# Side-chain replacements in a minibinder against Chryseobacterium DinB

The site on damage-inducible protein DinB from Chryseobacterium posed a problem of mixed chemistry. Tyrosines, leucines and an isoleucine lay among charged and polar side chains, so a binder had to cover nonpolar surface while accommodating groups that usually need water or a polar partner. All structures and binding changes described here came from computation, and none was measured in the lab.

Target sequence: METPLQLANRFREVYLNGEWVVYTNYKTQLSETGREVLIKKVEDLNTIESIAFHIHYYVHGVLNVLEGGTLDISDKYSFDFPPTKSGEEWKSFLTTFISDCEKFADIIEKMSDEDLDGDFSENRYGSKRKNINALIEHGYYHLGQIILIKKLIK

Starting binder, 65 residues: MAKKEIEALLAIIGFFLGSEEAERFYRRLKRREGEITRADARRAAELTLKNRDKAREYFSGYLRQ

Helices 1 and 3 of the binder lay against the target helix running through Glu137, Tyr141, Gln145, Leu148 and Leu152, with target loops at the margins. Each variant was compared with the parent sequence, meaning the best design up to that point.

## A41L

Replacing Ala41, in binder helix 3, with leucine was neither favored nor disfavored by the calculation. Alanine had touched target Lys151 and Leu152, and leucine also reached Leu148. Nearby, the backbone of binder Ile36 lost its hydrogen bond to Lys151, one of several shifts that may have offset the added nonpolar contact. The parent sequence was kept.

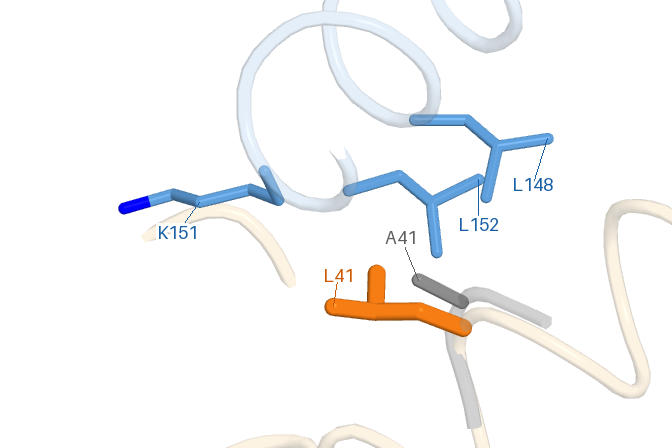
A41L beside target Leu148, Lys151 and Leu152, with the old side chain in gray, the new one in orange and target residues in blue. In every panel, a dashed line is a polar contact in that particular model; the discussion ignores those that don't recur across predictions.

## T37H + A41V

This pair was strongly disfavored and was dropped. Binder Thr37, in the loop before helix 3, had only grazed target Lys151, while Ala41 had met Lys151 and Leu152. The variant could not be placed reliably, leaving no contacts to interpret. Threonine often caps the start of a helix and valine is a poor helix former, so either replacement might have unsettled this region.

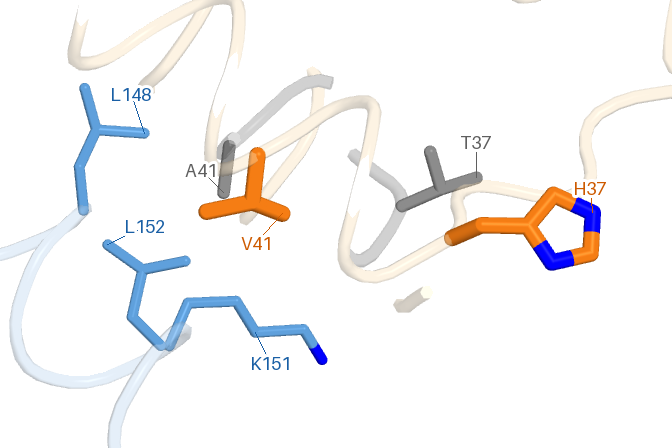
T37H and A41V with target Leu148, Lys151 and Leu152.

## T37A + F59L

The calculation strongly disfavored T37A with F59L, and neither was kept. The ring of binder Phe59, in helix 3, had rested against target Glu137, His138 and Tyr141, a surface that leucine might cover less well. Again no dependable binding geometry emerged. Both this variant and the previous one lacked Thr37, which cast suspicion on its loss without isolating it.

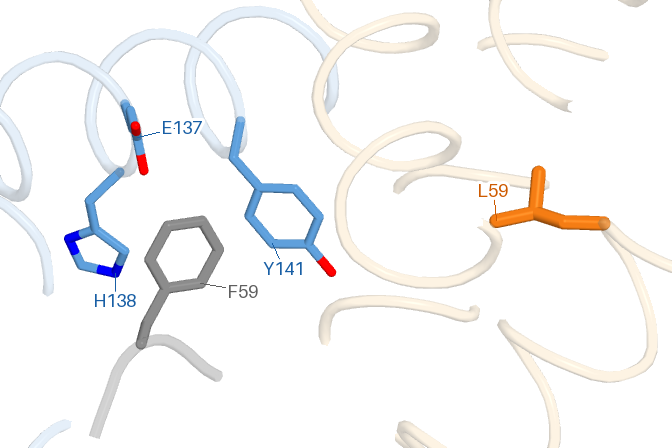
F59L with target Glu137, His138 and Tyr141, the variant laid onto the earlier design's pose.

## F16R

Arginine in place of Phe16, in binder helix 1, was favored by the calculation. Phenylalanine had set a nonpolar ring against target Glu137. Arginine kept that contact and added a salt bridge, while binder Ile12 and Tyr58 also settled against the glutamate. Giving the carboxylate a positive partner was the likely source of the predicted gain. F16R entered the parent sequence.

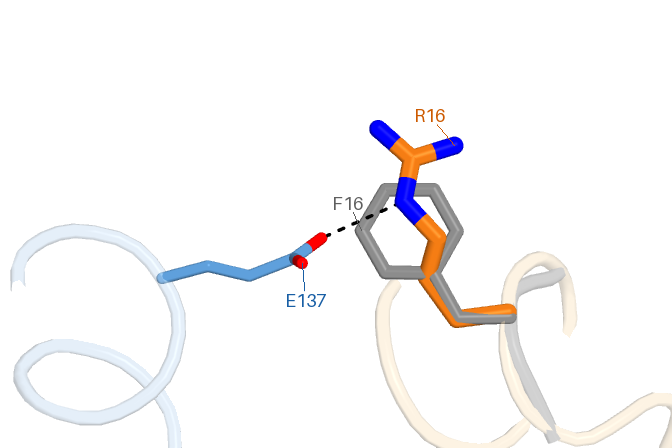
F16R beside target Glu137.

## I13H + A45M

Together, I13H and A45M were disfavored and were set aside. In binder helix 1, histidine kept the contact of Ile13 with target Tyr141 and added a hydrogen bond to it. In helix 3, Ala45 had only brushed the target, whereas methionine reached Glu43, Leu45 and Leu152. Binder Ile12 lost touch with target Tyr140. Partly burying a polar ring or crowding the helix may have outweighed the new contacts.

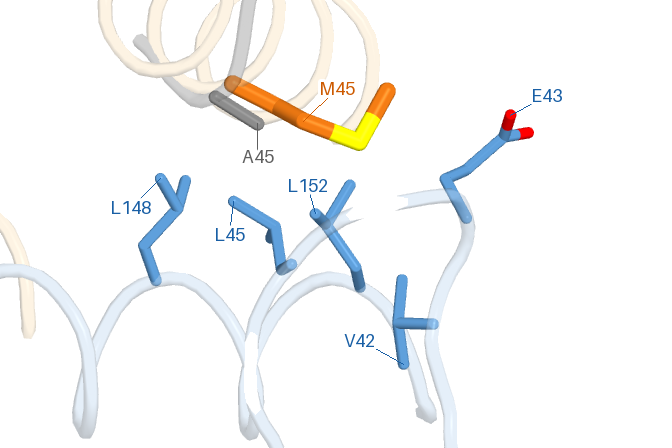
A45M with target Val42, Glu43, Leu45, Leu148 and Leu152.

## R16K

The calculation was indifferent to R16K. Lysine in binder helix 1 preserved the salt bridge to target Glu137, though not the additional packing that arginine had provided. This suggested that positive charge mattered more than the shape of the group carrying it. Arg16 stayed in the parent sequence.

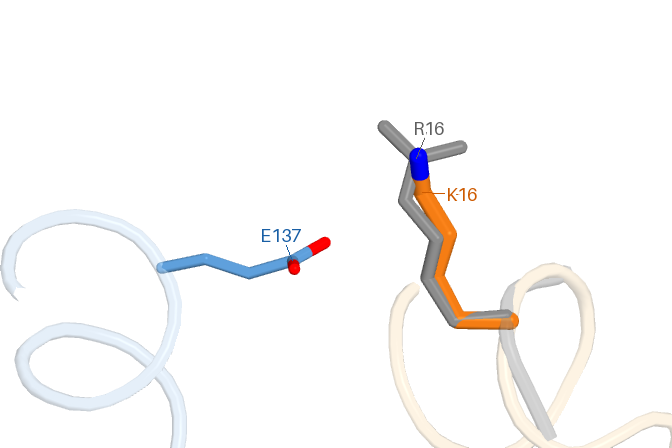
R16K beside target Glu137.

## A55Q + L63I

These two replacements in binder helix 3 were heavily disfavored and were discarded. Gln55 touched target Tyr141, as alanine had. Leu63 had contacted target Tyr58, and isoleucine added Val62, Phe120 and Asn131, with a backbone hydrogen bond to the last. The contacts did not explain the result, although glutamine may have been cramped against Tyr141 or the branched isoleucine may have strained the helix end.

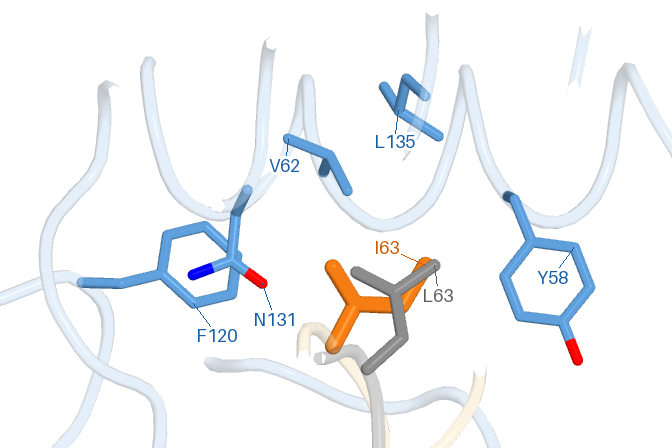
L63I among target Tyr58, Val62, Phe120, Asn131 and Leu135.

## E5W

Tryptophan at position 5, early in binder helix 1, was disfavored by the calculation. Glu5 had touched target Val22, Thr24 and Ile147 and formed hydrogen bonds to the backbone of Tyr23 and Thr24. Tryptophan gave up those bonds and spread over Tyr23, Thr24, Tyr140, Leu143 and Ile147. The large ring may have fitted poorly between the target's loop and helix, and the parent sequence stood.

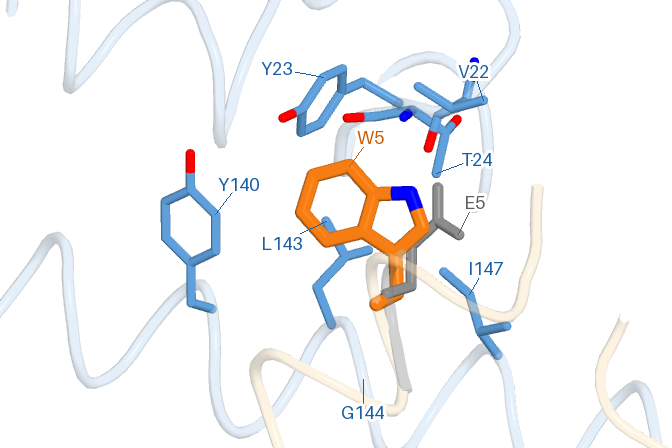
E5W with target Val22, Tyr23, Thr24, Tyr140, Leu143, Gly144 and Ile147.

## L9I + I36F

L9I combined with I36F was strongly disfavored and went no further. In binder helix 1, isoleucine met the same target residues as Leu9: Tyr141, Gly144 and Gln145. In the loop, Phe36 kept the interactions of Ile36 with target Lys151 and added Leu148, while binder Ile12 lost target Tyr140. Such modest differences did not account for so large a drop. Branching close to the backbone may have fitted poorly over Gly144, but neither replacement was tested alone.

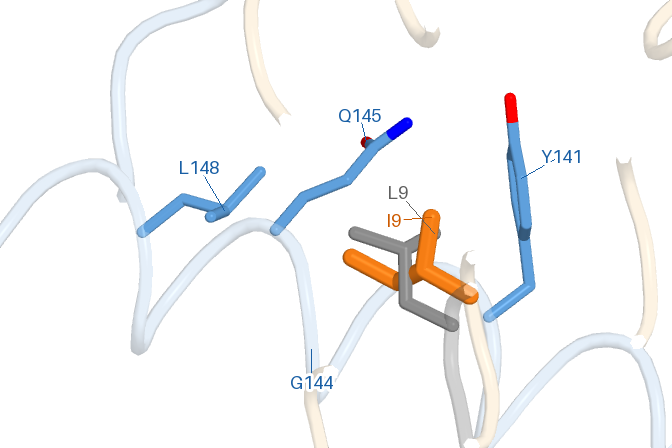
L9I facing target Tyr141, Gly144, Gln145 and Leu148.

## E5A + E46R

The calculation favored E5A with E46R, and both joined the parent sequence. Ala5, in binder helix 1, kept only the contact with target Ile147, giving up the glutamate's hydrogen bonds to the loop. Position 46, in helix 3, had no persistent target contact as either residue. Elsewhere, binder Thr48 exchanged simple contact with target Gln145 for hydrogen bonds to Tyr141 and Gln145.

A small residue at position 5 may have let the helices seat better, or the more positive binder may have suited nearby target acids such as Glu43 and Asp44. The two contributions could not be separated.

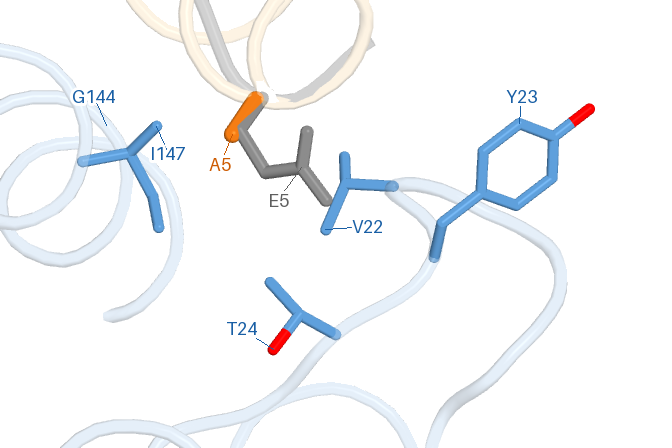
E5A with target Val22, Tyr23, Thr24, Gly144 and Ile147.

## T48V + Y62E

This pair in binder helix 3 was neither favored nor disfavored, so the parent sequence remained. Valine, similar to threonine in shape but without its hydroxyl, traded the hydrogen bonds to target Tyr141 and Gln145 for nonpolar contact with Leu45 and Gln145. Tyr62 had lain against target Lys130 and Ala134. Glutamate kept only Ala134 and came near the like charge of Glu137, with no evident net penalty.

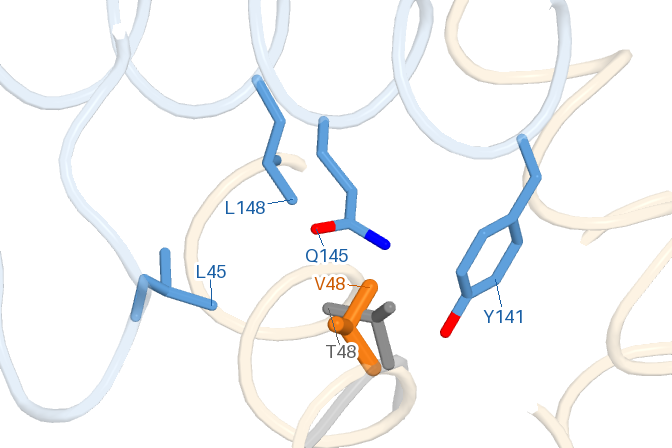
T48V with target Leu45, Tyr141, Gln145 and Leu148.

## R28E

Reversing the charge at position 28, in binder helix 2, made no appreciable difference to the calculation. Neither arginine nor glutamate held a lasting contact with the target, which probably explained the tolerance. The replacement was not carried forward.

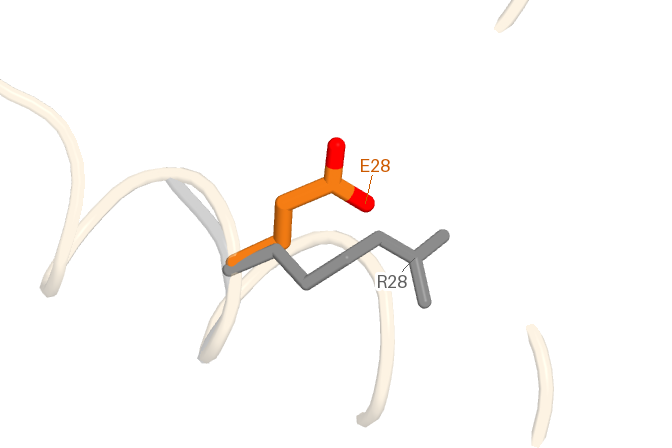
R28E, with no target residue close enough to be drawn.

## L9F + A41M

Enlarging both Leu9 and Ala41 in the binder was disfavored, and the pair was dropped. Phe9 retained target Tyr141, Gly144 and Gln145, and Met41 retained Lys151 and Leu152. Both now also reached Leu148. Hydrogen bonds from binder Ile36 to target Lys151 and from binder Ser60 to target Asp75 disappeared. Two bulky groups converging on one leucine may have shifted the binder.

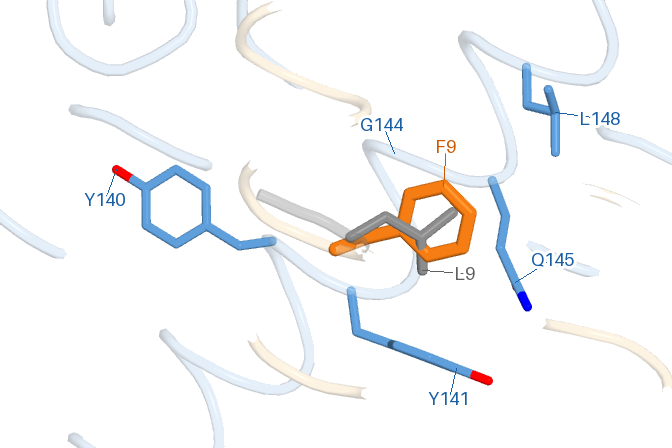
L9F with target Tyr140, Tyr141, Gly144, Gln145 and Leu148.

## T48V + R52M

The calculation showed no preference between this variant and the parent sequence, which was retained. In binder helix 3, Val48 again exchanged two hydrogen bonds for contact with target Leu45 and Gln145. Arg52 had only skimmed target Asp44, and methionine lay just as loosely by Asp44 and Asn46. Neither the hydroxyl nor this peripheral charge appeared essential.

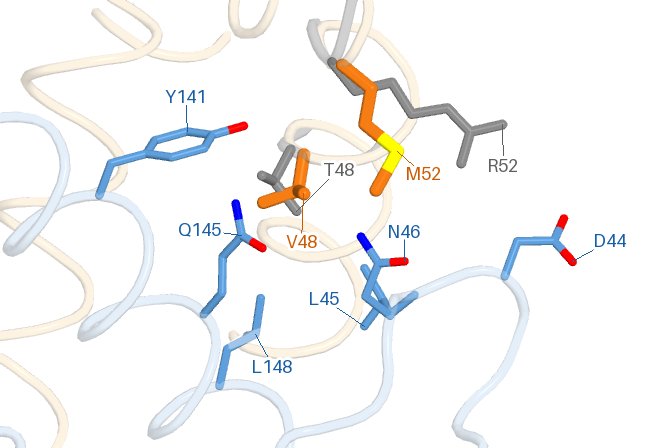
T48V and R52M with target Asp44, Leu45, Asn46, Tyr141, Gln145 and Leu148.

## K4E

K4E, near the start of binder helix 1, was neutral in the calculation and was not adopted. Glutamate lay against target Val22 and Tyr23 just as lysine had, and binder Met1 gained contact with target Thr24. The interaction at position 4 probably relied on the methylene groups that both side chains share, rather than on charge.

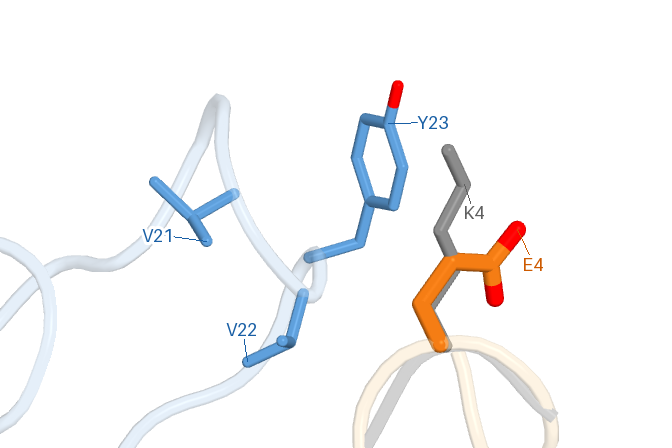
K4E beside target Val21, Val22 and Tyr23.

## F15Y

Adding a hydroxyl to Phe15, in binder helix 1, drew neither favor nor disfavor from the calculation. Neither ring engaged the target consistently, so the new group had no apparent partner there. Phenylalanine was kept.

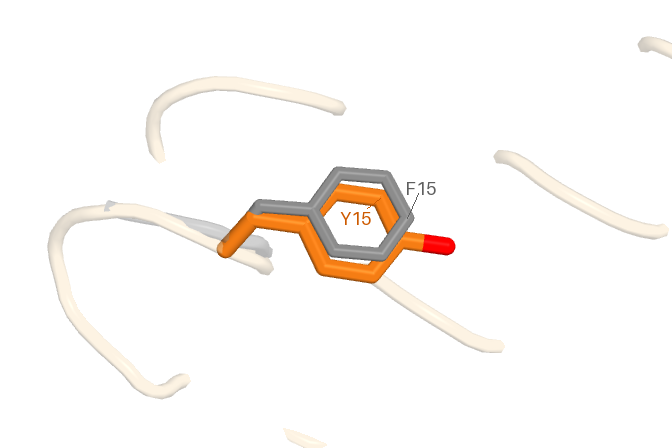
F15Y, with no target residue near enough to be shown.

## M1S + A41L

With M1S and A41L, the calculation came out about level, leaving the parent sequence unchanged. Binder Met1 had lightly touched target Val22 and Tyr23, and Ser1 formed a hydrogen bond with Val22, backbone to backbone. Leu41 again added target Leu148 to Lys151 and Leu152. Binder Ile36 and Thr48 lost their hydrogen bonds to target Lys151 and Tyr141, respectively, so gains and losses may have balanced.

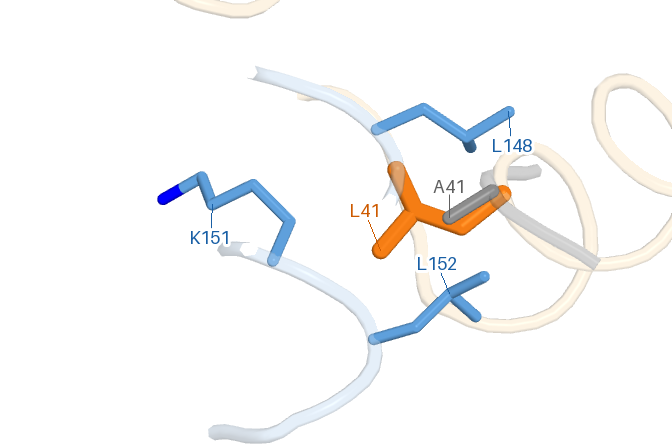
A41L with target Leu148, Lys151 and Leu152.

## E57R + Y62E

These replacements in binder helix 3 were neither favored nor disfavored, and were not kept. Position 57 made no sustained target contact with either charge. Glu62 lost the contacts of tyrosine with target Lys130 and Ala134, suggesting again that this ring contributed little to predicted binding.

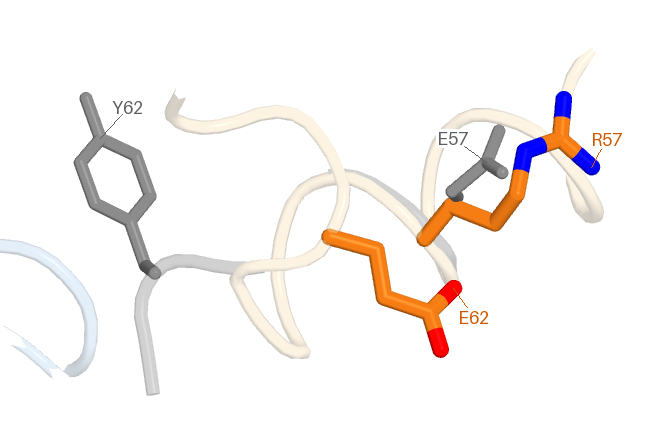
E57R and Y62E, with the old binder laid onto the new pose and no target residue close enough to be drawn.

## The resulting design

The best design carried E5A, F16R and E46R. The calculation favored it over the starting binder and modelled its interface with confidence.

Final sequence: MAKKAIEALLAIIGFRLGSEEAERFYRRLKRREGEITRADARRAARLTLKNRDKAREYFSGYLRQ

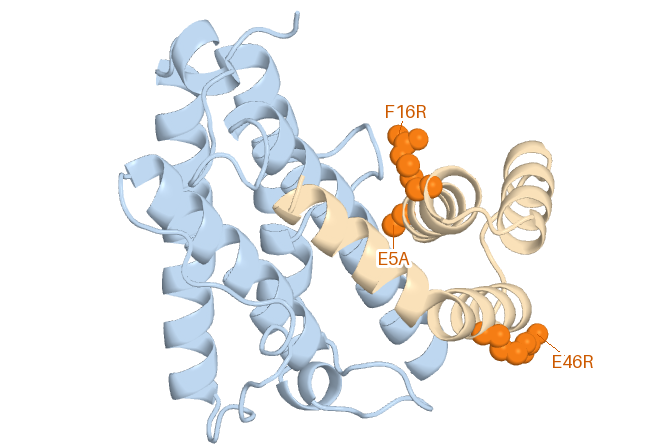
The whole final complex, with the target in pale blue, the binder in pale orange and side chains that differ from the start as orange spheres.

## What the predictions favor at this site

The modelled interface centered on nonpolar coverage of one target helix. Binder Leu9 lay over target Tyr141, Gly144 and Gln145, with binder Ile12, Ala55 and Phe59 also surrounding Tyr141. Binder Ile6, Ile36, Ala41 and Ala44 covered the stretch from target Ile147 to Leu152.

The clearest preference was for a positive side chain at binder position 16, arginine or lysine, opposite target Glu137. Alanine at position 5 was favored in combination with arginine at 46. Position 48 accepted threonine or valine, and position 41 alanine or leucine. Binder positions 4, 15, 28, 52, 57 and 62 tolerated the replacements tried.

The predictions favor keeping Leu9, Thr37, Ala55 and Phe59, although the evidence came only from paired replacements, which cast equal doubt on changes at positions 13, 36, 45 and 63. They argue against tryptophan at position 5 and against adding bulk merely to touch more of the target, since several variants that gained contacts were disfavored.